Side-chain replacements in a nanobody against a cell division protein

The target is a cell division protein, or possibly one domain of it: MTTIKLDTIINAPMALVFDISRDLDIHLKSTQQTQEKIIAGKSSGLIALNETVTWKAKHFGFWLTHQSRITEMQFPLYFVDEMEKGNFKSFRHEHAFTEKNGLVIMSDRLQYETPYGIFGKLFDRLLLKKYLTNFISRRNVLLKQLSEQQHQNPPENRNGFHPERSIIS

The starting binder is a nanobody, numbered sequentially along its chain: EVQLVESGGGVVQPGGSLRLSCAASGFTFSDYFMSWVRQAPGKGPEWVSSIVSSGGSTMYADSVKGRFTISRDNSKNTLYLQMNSLRPEDTALYYCAKDSLFPGEEPRSSQGTLVTVSS

Computed backbone of the complex, before any changes:
């Protein structure tokens, strides 16, 4: 099993960062290099607990599909997406958020296991781990930029509904 | 077993400098963001600074910004705090902390090293 951990400091409110990190429309924008598309499940907006999304994207020259489910969510602190169908043996991505001195630390822990025994482990060691680390890092740069821009100049009309967000008091 | 052992405290005159170290063991140090926290006599804990796991980004409390520098050496599993232009109000017990954001991870802190800034 391979673990990738990343931390990103973001100057924006924690609830905004949390919602941007689970916004399917923003994810699509962040993954244009892989020509990623949603082919099933929730098609746009803020993905919530127990919802699924099925992605089709180009990786290493191949069109691959990946179905993810949100298996845990505690707004605005933590959520987990796990693979239900795809090309890994297992794939679990945890997203955690904390605030210090008005800044947010957004932390990612990706844990995955490759199929095909020793052959999959060699592919992971040579190529896949670095590829995934760069993929998540590029996503996090965009999420930081968008969160900070929206904090400075908030949009008046956001398309998206968040059932858990409406119960704050 | 997670262990954090700090060093480098002592007595220094106002305007002086100290460098604190925190040696980490029992966990993959390069996977965690780390923090310095201080507690002055008779006061509660005060967050001082944090650094992301890669060392590429840092955060500071307003009271220390521009005077203190947090850093890390992941090859030595060591966290540092360079404290310059020290003031009497910086007198405190300083300790390092491994924060935990993920379920199943335990937060840990060191015992602390005393920094006294006095004439």
């Amino acid at each position: 099993m391979t673990t990738i951990k990343l931390d990103t400091i973001i100057n924006a409110p924690m609830a905004l960062v949390f919602d941007i990190s689970r916004d399917l429309d923003i994810h699509l924008k962040s993954t244009q290099q892989t020509q990623e598309k949603i082919i099933a499940g929730k098609s746009s907006g803020l993905i919530a607990l127990n919802e699924t999304v099925t992605w089709k994207a180009k990786h290493f020259g191949f069109w691959l599909t990946h179905q993810s489910r949100i298996t845990e969510m505690q707004f605005p602190l933590y959520f987990v997406d796990e693979m239900e169908k795809g090309n890994f043996k297992s794939f679990r991505h945890e997203h955690a958020f904390t605030e210090k001195n008005g800044l947010v630390i957004m932390s990612d822990r990706l844990q995955y296991e490759t199929p095909y025994g020793i052959f999959g482990k060699l592919f992971d060691r040579l190529l896949l781990k670095k590829y995934l680390t760069n993929f998540i890092s590029r996503r996090n740069v965009l999420l930081k930029q968008l969160s900070e821009q929206q904090h400075q100049n908030p949009p008046e009309n956001r398309n998206g509904f968040h059932p858990e967000r409406s119960i704050i008091s | 077993e997670v262990q954090l052992v700090e060093s480098g405290g002592g007595v220094v005159q106002p305007g002086g400098s100290l460098r604190l170290s925190c040696a980490a063991s029992g966990f993959t140090f390069s996977d965690y963001f780390m923090s310095w926290v201080r507690q002055a006599p008779g006061k509660g804990p005060e967050w001082v600074s944090s650094i992301v796991s890669s060392g590429g980004s840092t955060m500071y409390a307003d009271s220390v910004k521009g005077r203190f520098t947090i850093s890390r050496d992941n090859s030595k599993n060591t966290l540092y705090l360079q404290m310059n232009s020290l003031r009497p109000e910086d007198t405190a017990l300083y300790y390092c902390a491994k924060d935990s954001l993920f379920p199943g991870e335990e937060p840990r802190s060191s015992q602390g090293t005393l920094v006294t800034v006095s004439s």

Every structure and outcome here is computed, and none has been measured in the laboratory.

In the first trial, the binder replacement F102L is expected to weaken binding greatly. The binder's Phe102 lies against Lys5, Glu94, Ala96, Ser107, Asp108 and Arg109, all on strands of the target. With leucine, the binder cannot be placed reliably. Leucine is also hydrophobic, so the loss suggests that the broad, flat ring matters. The starting sequence remains the working design.

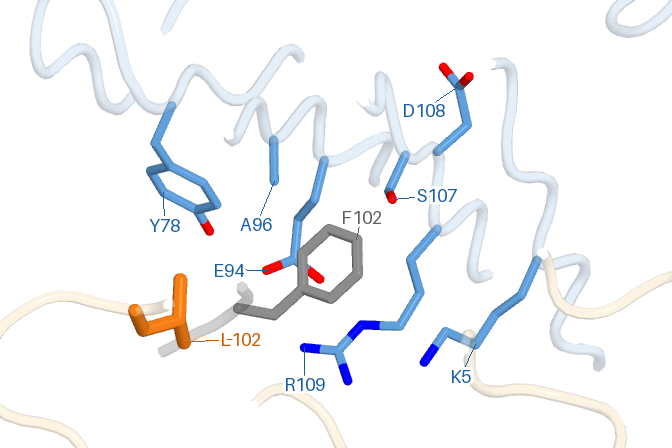
F102L laid onto the earlier pose, with the old side chain gray, the new one orange and target residues, including Glu94, Ala96 and Arg109, blue. Each close-up shows one of several predicted models, with close polar atoms joined by dashes; only those that persist from model to model count as bonds in the text.

The next trial pairs F33K with S53K, and the binder is now predicted to bind far less readily. Its Phe33 rests on target Lys100 and Ile105, while its Ser53 hydrogen-bonds to target Asp7. The variant has no dependable pose. A positive charge beside the target's Lys100 may be unfavorable, but either replacement could be responsible, and neither is kept.

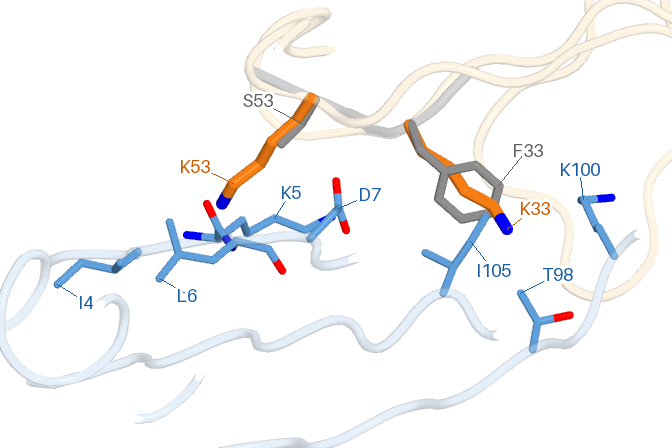
F33K and S53K laid onto the earlier pose, near target Asp7, Lys100 and Ile105.

In a word, the prediction for V52A with P103R is worse. The binder's Val52 sits against target Asp7 and Ile9, and its Pro103 against target Tyr78. Alanine offers less packing surface, and arginine removes proline's restraint on the loop. Both are plausible costs, though the new contacts are too uncertain to tell. The pair is dropped.

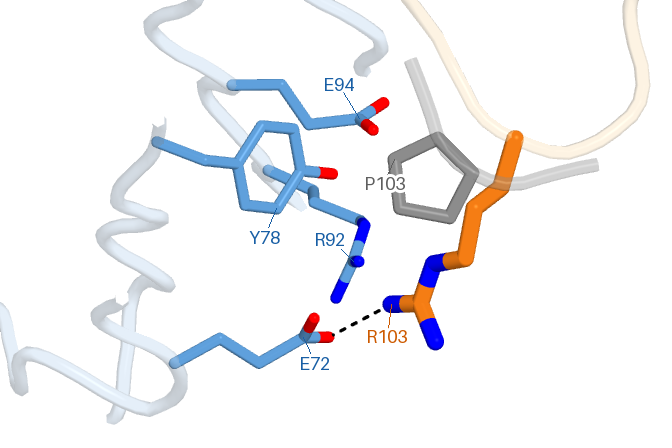
P103R with target Glu72, Tyr78, Arg92 and Glu94.

As modelled, F102Q appears to compromise binding severely. Glutamine puts a flexible, polar amide where the ring covered target Ala96 and its neighbors, and no clear binding arrangement emerges. Although several of those neighbors are charged, their side chains have carbon-rich stems that may suit a ring better. The working design keeps Phe102.

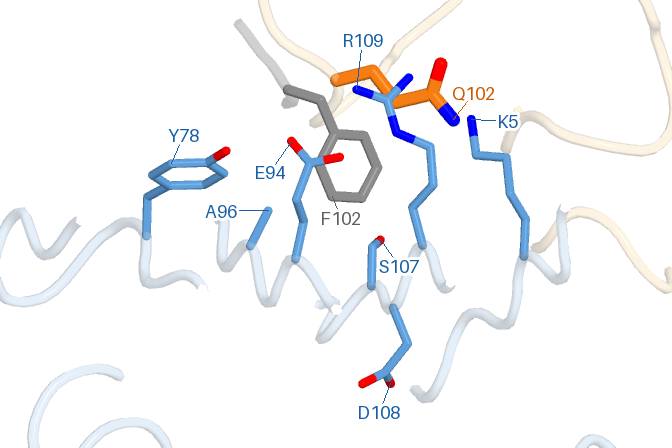
F102Q laid onto the earlier pose, among target Lys5, Glu94, Ala96 and Arg109.

Together, M59L and F102I are expected to weaken binding sharply. The binder's Met59 reaches across target Ile9, Lys100, Leu103 and Ile105, a separate patch from the one under its Phe102. Both replacements stay hydrophobic but bring branched shapes, which may fit these surfaces poorly. With two changes and no trustworthy pose, the cost cannot be divided, and both are discarded.

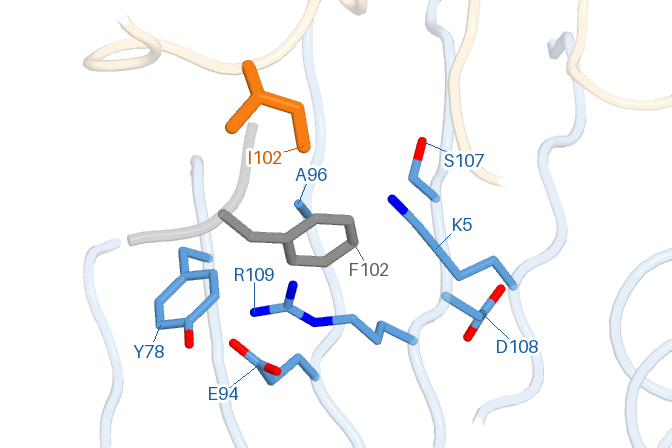
F102I laid onto the earlier pose, beside target Glu94, Ala96, Ser107 and Arg109.

With F33L, the binder is predicted to bind the target more readily. Phenylalanine here touched target Lys100 and Ile105, whereas leucine keeps only Ile105. The binder also loses the backbone hydrogen bond between its Ser53 and target Asp7, and the contact between its Met59 and target Lys100. These losses do not explain a gain, though the smaller side chain may sit more comfortably. Leu33 enters the working design.

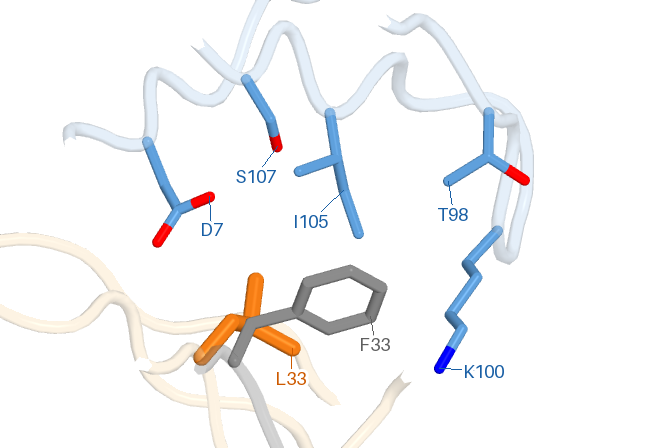
F33L with target Asp7, Thr98, Lys100, Ile105 and Ser107.

The computed verdict on S100A with P107E is, in a word, better. Neither binder position makes lasting contact with the target before or after, and the binder's Leu101 loses its contact with target Thr98. The effect may be indirect, through the shape or charge of the loop carrying Phe102, but neither replacement can be credited alone. Both join Leu33 in the working design.

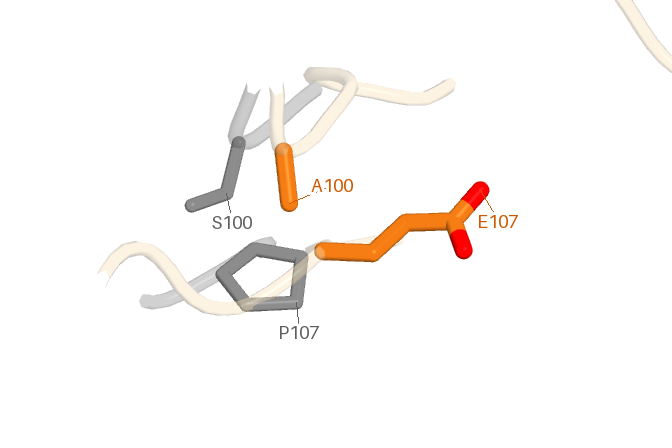
S100A and P107E, with no target residue close enough to be drawn.

By the prediction, Y32R with M59L appears to impair binding heavily. The binder's Tyr32 only grazes target Lys5 and Asp7, while its Met59 now lies on target Ile9, Leu103 and Ile105. The variant's placement is unresolved. M59L has appeared in two unfavorable pairs, which casts suspicion on it, but an arginine near the target's Lys5 could also be costly. Neither is retained.

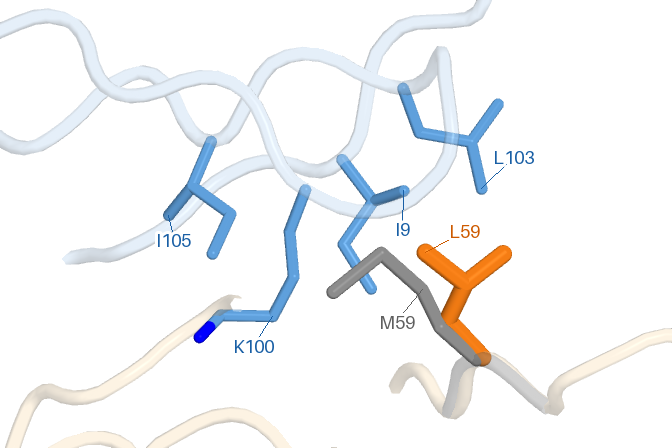
M59L laid onto the earlier pose, facing target Ile9, Lys100, Leu103 and Ile105.

On its own, M59T is expected to weaken binding greatly. Where methionine spans target Ile9, Leu103 and Ile105, threonine reaches only Ile9. This trial isolates the position and suggests that a long, flexible, nonpolar side chain covers the hydrophobic patch in a way that a short, partly polar one cannot. The working design keeps Met59.

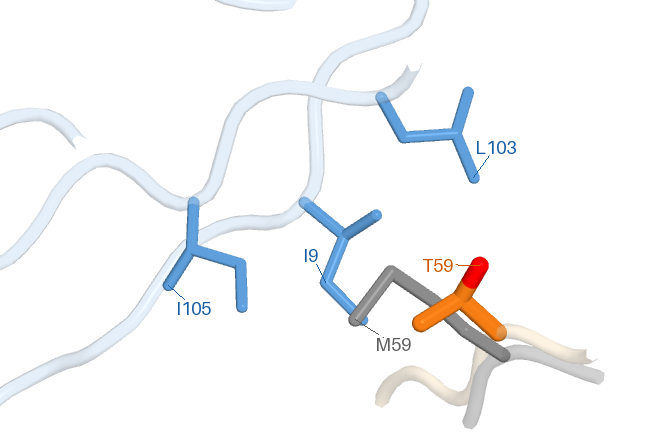
M59T with target Ile9, Leu103 and Ile105.

Given D99M and F102E, the binder is predicted to engage the target far less readily. Its Asp99 forms a salt bridge with target Lys100, which uncharged methionine cannot do. Glutamate, meanwhile, replaces the Phe102 ring with a negative charge near target Glu94 and Asp108. Either could hurt, and there is no reliable pose to consult. Both are set aside.

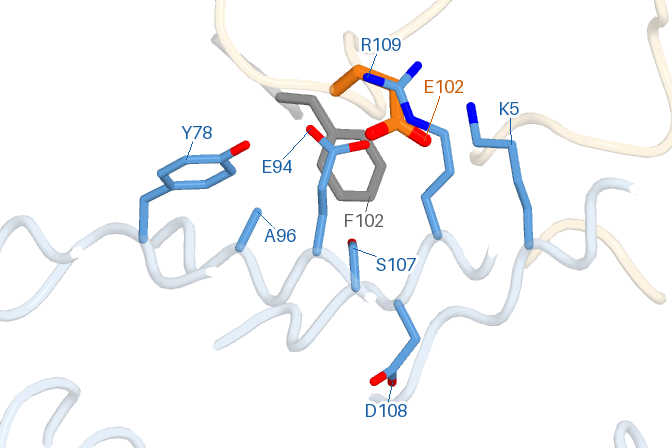
F102E laid onto the earlier pose, among target Lys5, Glu94, Asp108 and Arg109.

One word sums up the prediction for F102Y: worse. Tyrosine still lies against target Glu94, Ala96, Ser107 and Arg109 and adds hydrogen bonds to the backbone of Asp108 and Arg109, but it no longer packs against Lys5 or Asp108. The similar ring may explain why the loss is milder than with leucine or glutamine. New hydrogen bonds need not help, since a hydroxyl must give up water to form them. Phe102 stays in the working design.

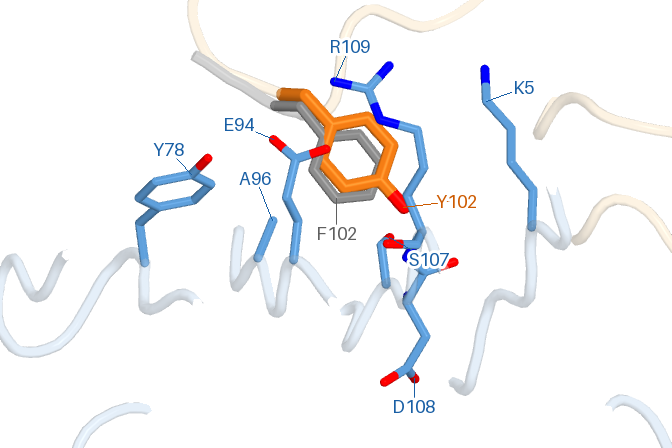
F102Y with target Lys5, Glu94, Ala96, Ser107, Asp108 and Arg109.

As computed, V52F with L101A appears to compromise binding badly. At binder position 52, phenylalanine keeps valine's contacts with target Asp7 and Ile9 and adds Ile105. At 101, leucine had rested on target Ser107, while alanine only skims Ser107 and Ala96. The binder shifts, and its Phe102 loses target Lys5. Extra bulk at one site, lost support at the other, or both may disturb the fit, and the pair is rejected.

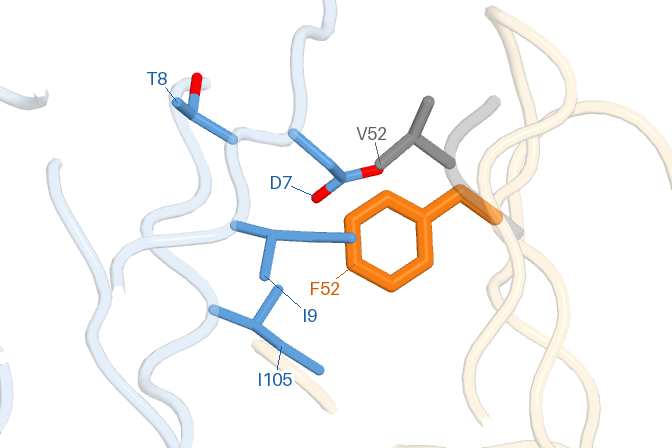
V52F with target Asp7, Thr8, Ile9 and Ile105.

Combining F102G with P103R is expected to weaken binding severely. Glycine removes the ring that covered the target around Ala96, and arginine displaces the proline that met target Tyr78. No convincing pose is found. Adding glycine and removing proline both tend to loosen a loop, so shape may be lost along with packing. The working design is unchanged.

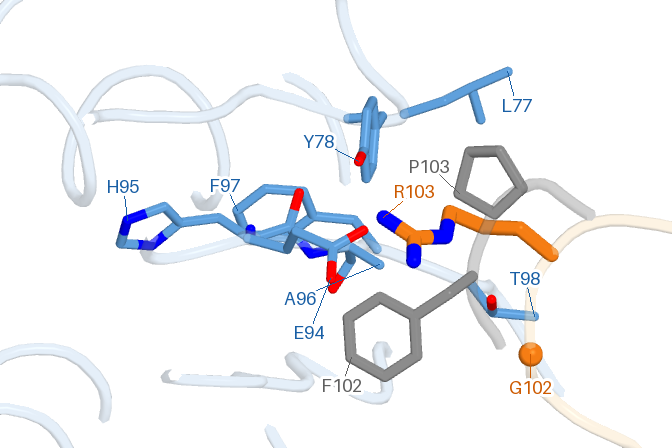
F102G and P103R laid onto the earlier pose, near target Tyr78, Glu94 and Ala96.

With S57A, the binder is predicted to bind about as before. Serine and alanine both lean on target Ile9, which suggests that the contact comes from the side-chain carbon they share and that the hydroxyl adds little. With no clear gain, the working design retains Ser57.

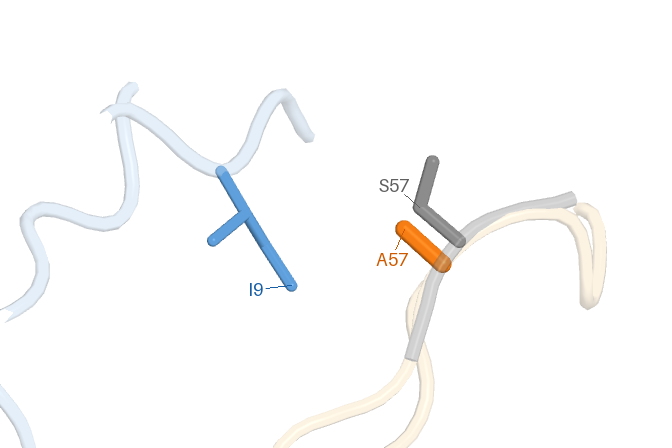
S57A beside target Ile9.

For D31N with S53Y, the short answer from the prediction is much worse. At binder position 31, asparagine preserves the contact with target Lys5 and adds a backbone hydrogen bond to it. The binder's Ser53, which in the current working design again has a backbone hydrogen bond to target Asp7, becomes a tyrosine that lies against Leu6 and Asp7 without that bond. Trading a small polar contact for bulk is a plausible cause, though it is not tested alone. Neither replacement is kept.

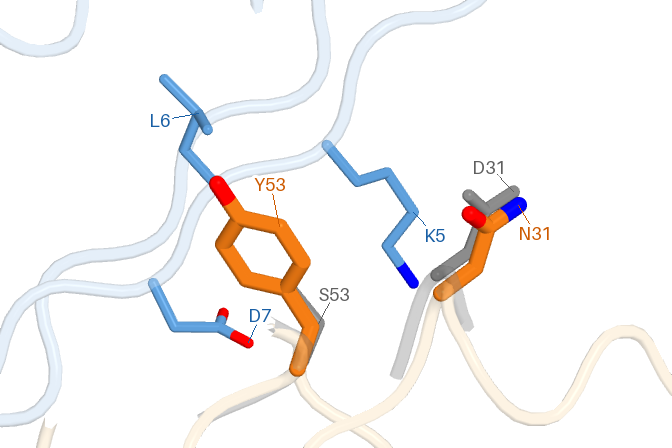
S53Y and D31N with target Lys5, Leu6 and Asp7.

In the modelled complex, F102W appears to undermine binding greatly. Tryptophan keeps most of phenylalanine's partners, gaining target Tyr78 and losing Lys5, and the binder's Leu101 picks up target Ile105. However, the binder's Glu105 loses its salt bridges to target Lys5 and Arg109. The larger ring seems to fit only at the expense of neighboring charge pairs, and Phe102 is retained.

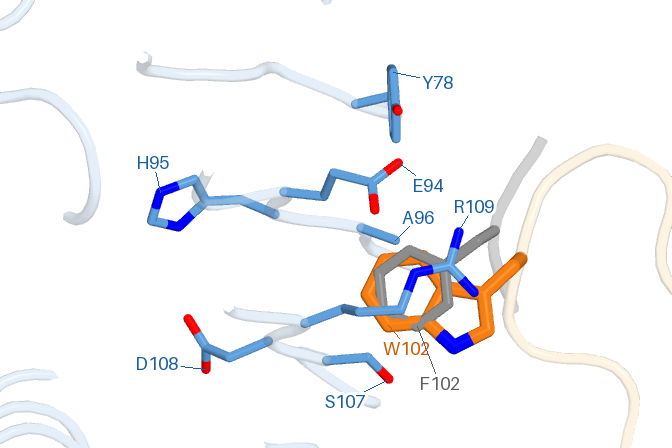
F102W with target Tyr78, Glu94, Ala96, Ser107 and Arg109.

D31L is expected to leave binding about as it is. Like aspartate, leucine sits against target Lys5, and it adds a backbone hydrogen bond there and a contact with target Thr3. The negative charge may be dispensable, or the new contacts may offset its loss. The working design keeps Asp31.

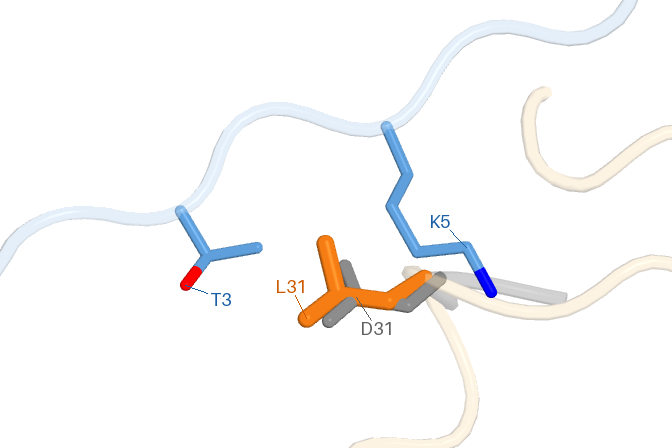
D31L with target Thr3 and Lys5.

With T58W and D99E, the binder is predicted to bind more readily. Its position 58 only brushes target Ile9, whether threonine or tryptophan, and its Glu99 keeps the salt bridge that aspartate made with target Lys100. The longer acid may reach the lysine with better geometry, but the contacts neither explain the gain nor show which replacement supplies it. Both are carried forward.

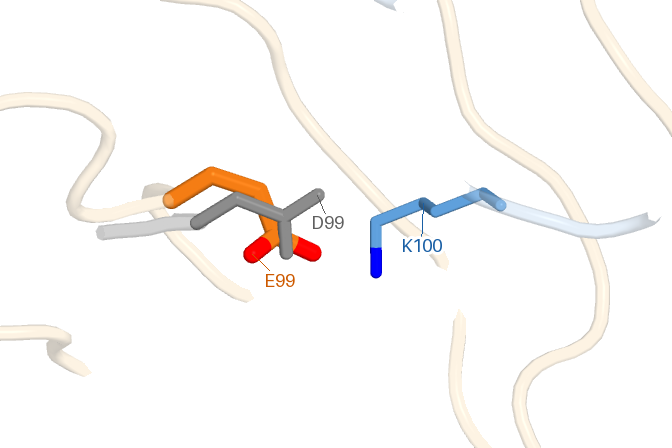
D99E with target Lys100.

The best design overall carries F33L, T58W, D99E, S100A and P107E: EVQLVESGGGVVQPGGSLRLSCAASGFTFSDYLMSWVRQAPGKGPEWVSSIVSSGGSWMYADSVKGRFTISRDNSKNTLYLQMNSLRPEDTALYYCAKEALFPGEEERSSQGTLVTVSS

It is predicted to bind far better than the starting nanobody, although confidence in its modelled interface is only moderate.

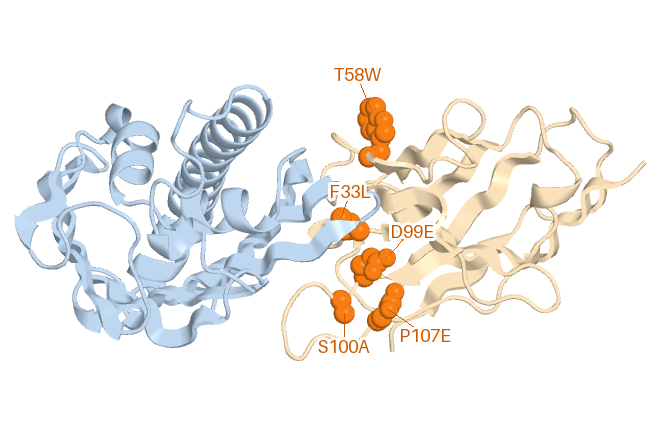
The whole final complex, with the target pale blue, the binder pale orange and the side chains that differ from the start as orange spheres.

The predictions favor a binder that preserves two packing sites. One is phenylalanine at 102, lying over target Ala96 and the surrounding Lys5, Glu94 and Ser107 to Arg109. Leucine, glutamine, tyrosine and tryptophan each fare worse there, so both the size and the nonpolar character of the ring seem important. The other is methionine at 59, spanning target Ile9, Leu103 and Ile105, where threonine falls short and leucine appears only in unfavorable pairs.

Around these sites, the favored binder has leucine in place of phenylalanine at 33, against target Ile105. It keeps an acid at 99 for target Lys100, and its Glu105 pairs with target Lys5 and Arg109. Its compact Val52 and Ser53 meet target Asp7, its Leu101 rests on target Ser107, and its Pro103 on target Tyr78, although these positions were changed only in pairs. The binder's Trp47, Tyr60 and Asp62 contact the target's loop at Asn101, but their importance is untested. S100A with P107E and T58W with D99E are favored as pairs, while binder positions 31 and 57 tolerate leucine and alanine, respectively.

The predictions argue against resizing the ring at 102 or making it polar, and against shortening the side chain at 59. More tentatively, they disfavor bulk at 52 or 53, lysines at 33 and 53, arginine at 103 and loss of the acid at 99. Extra contacts alone are a poor guide on this target, where the predictions favor side chains that fit without displacing the packing and charge pairs around them.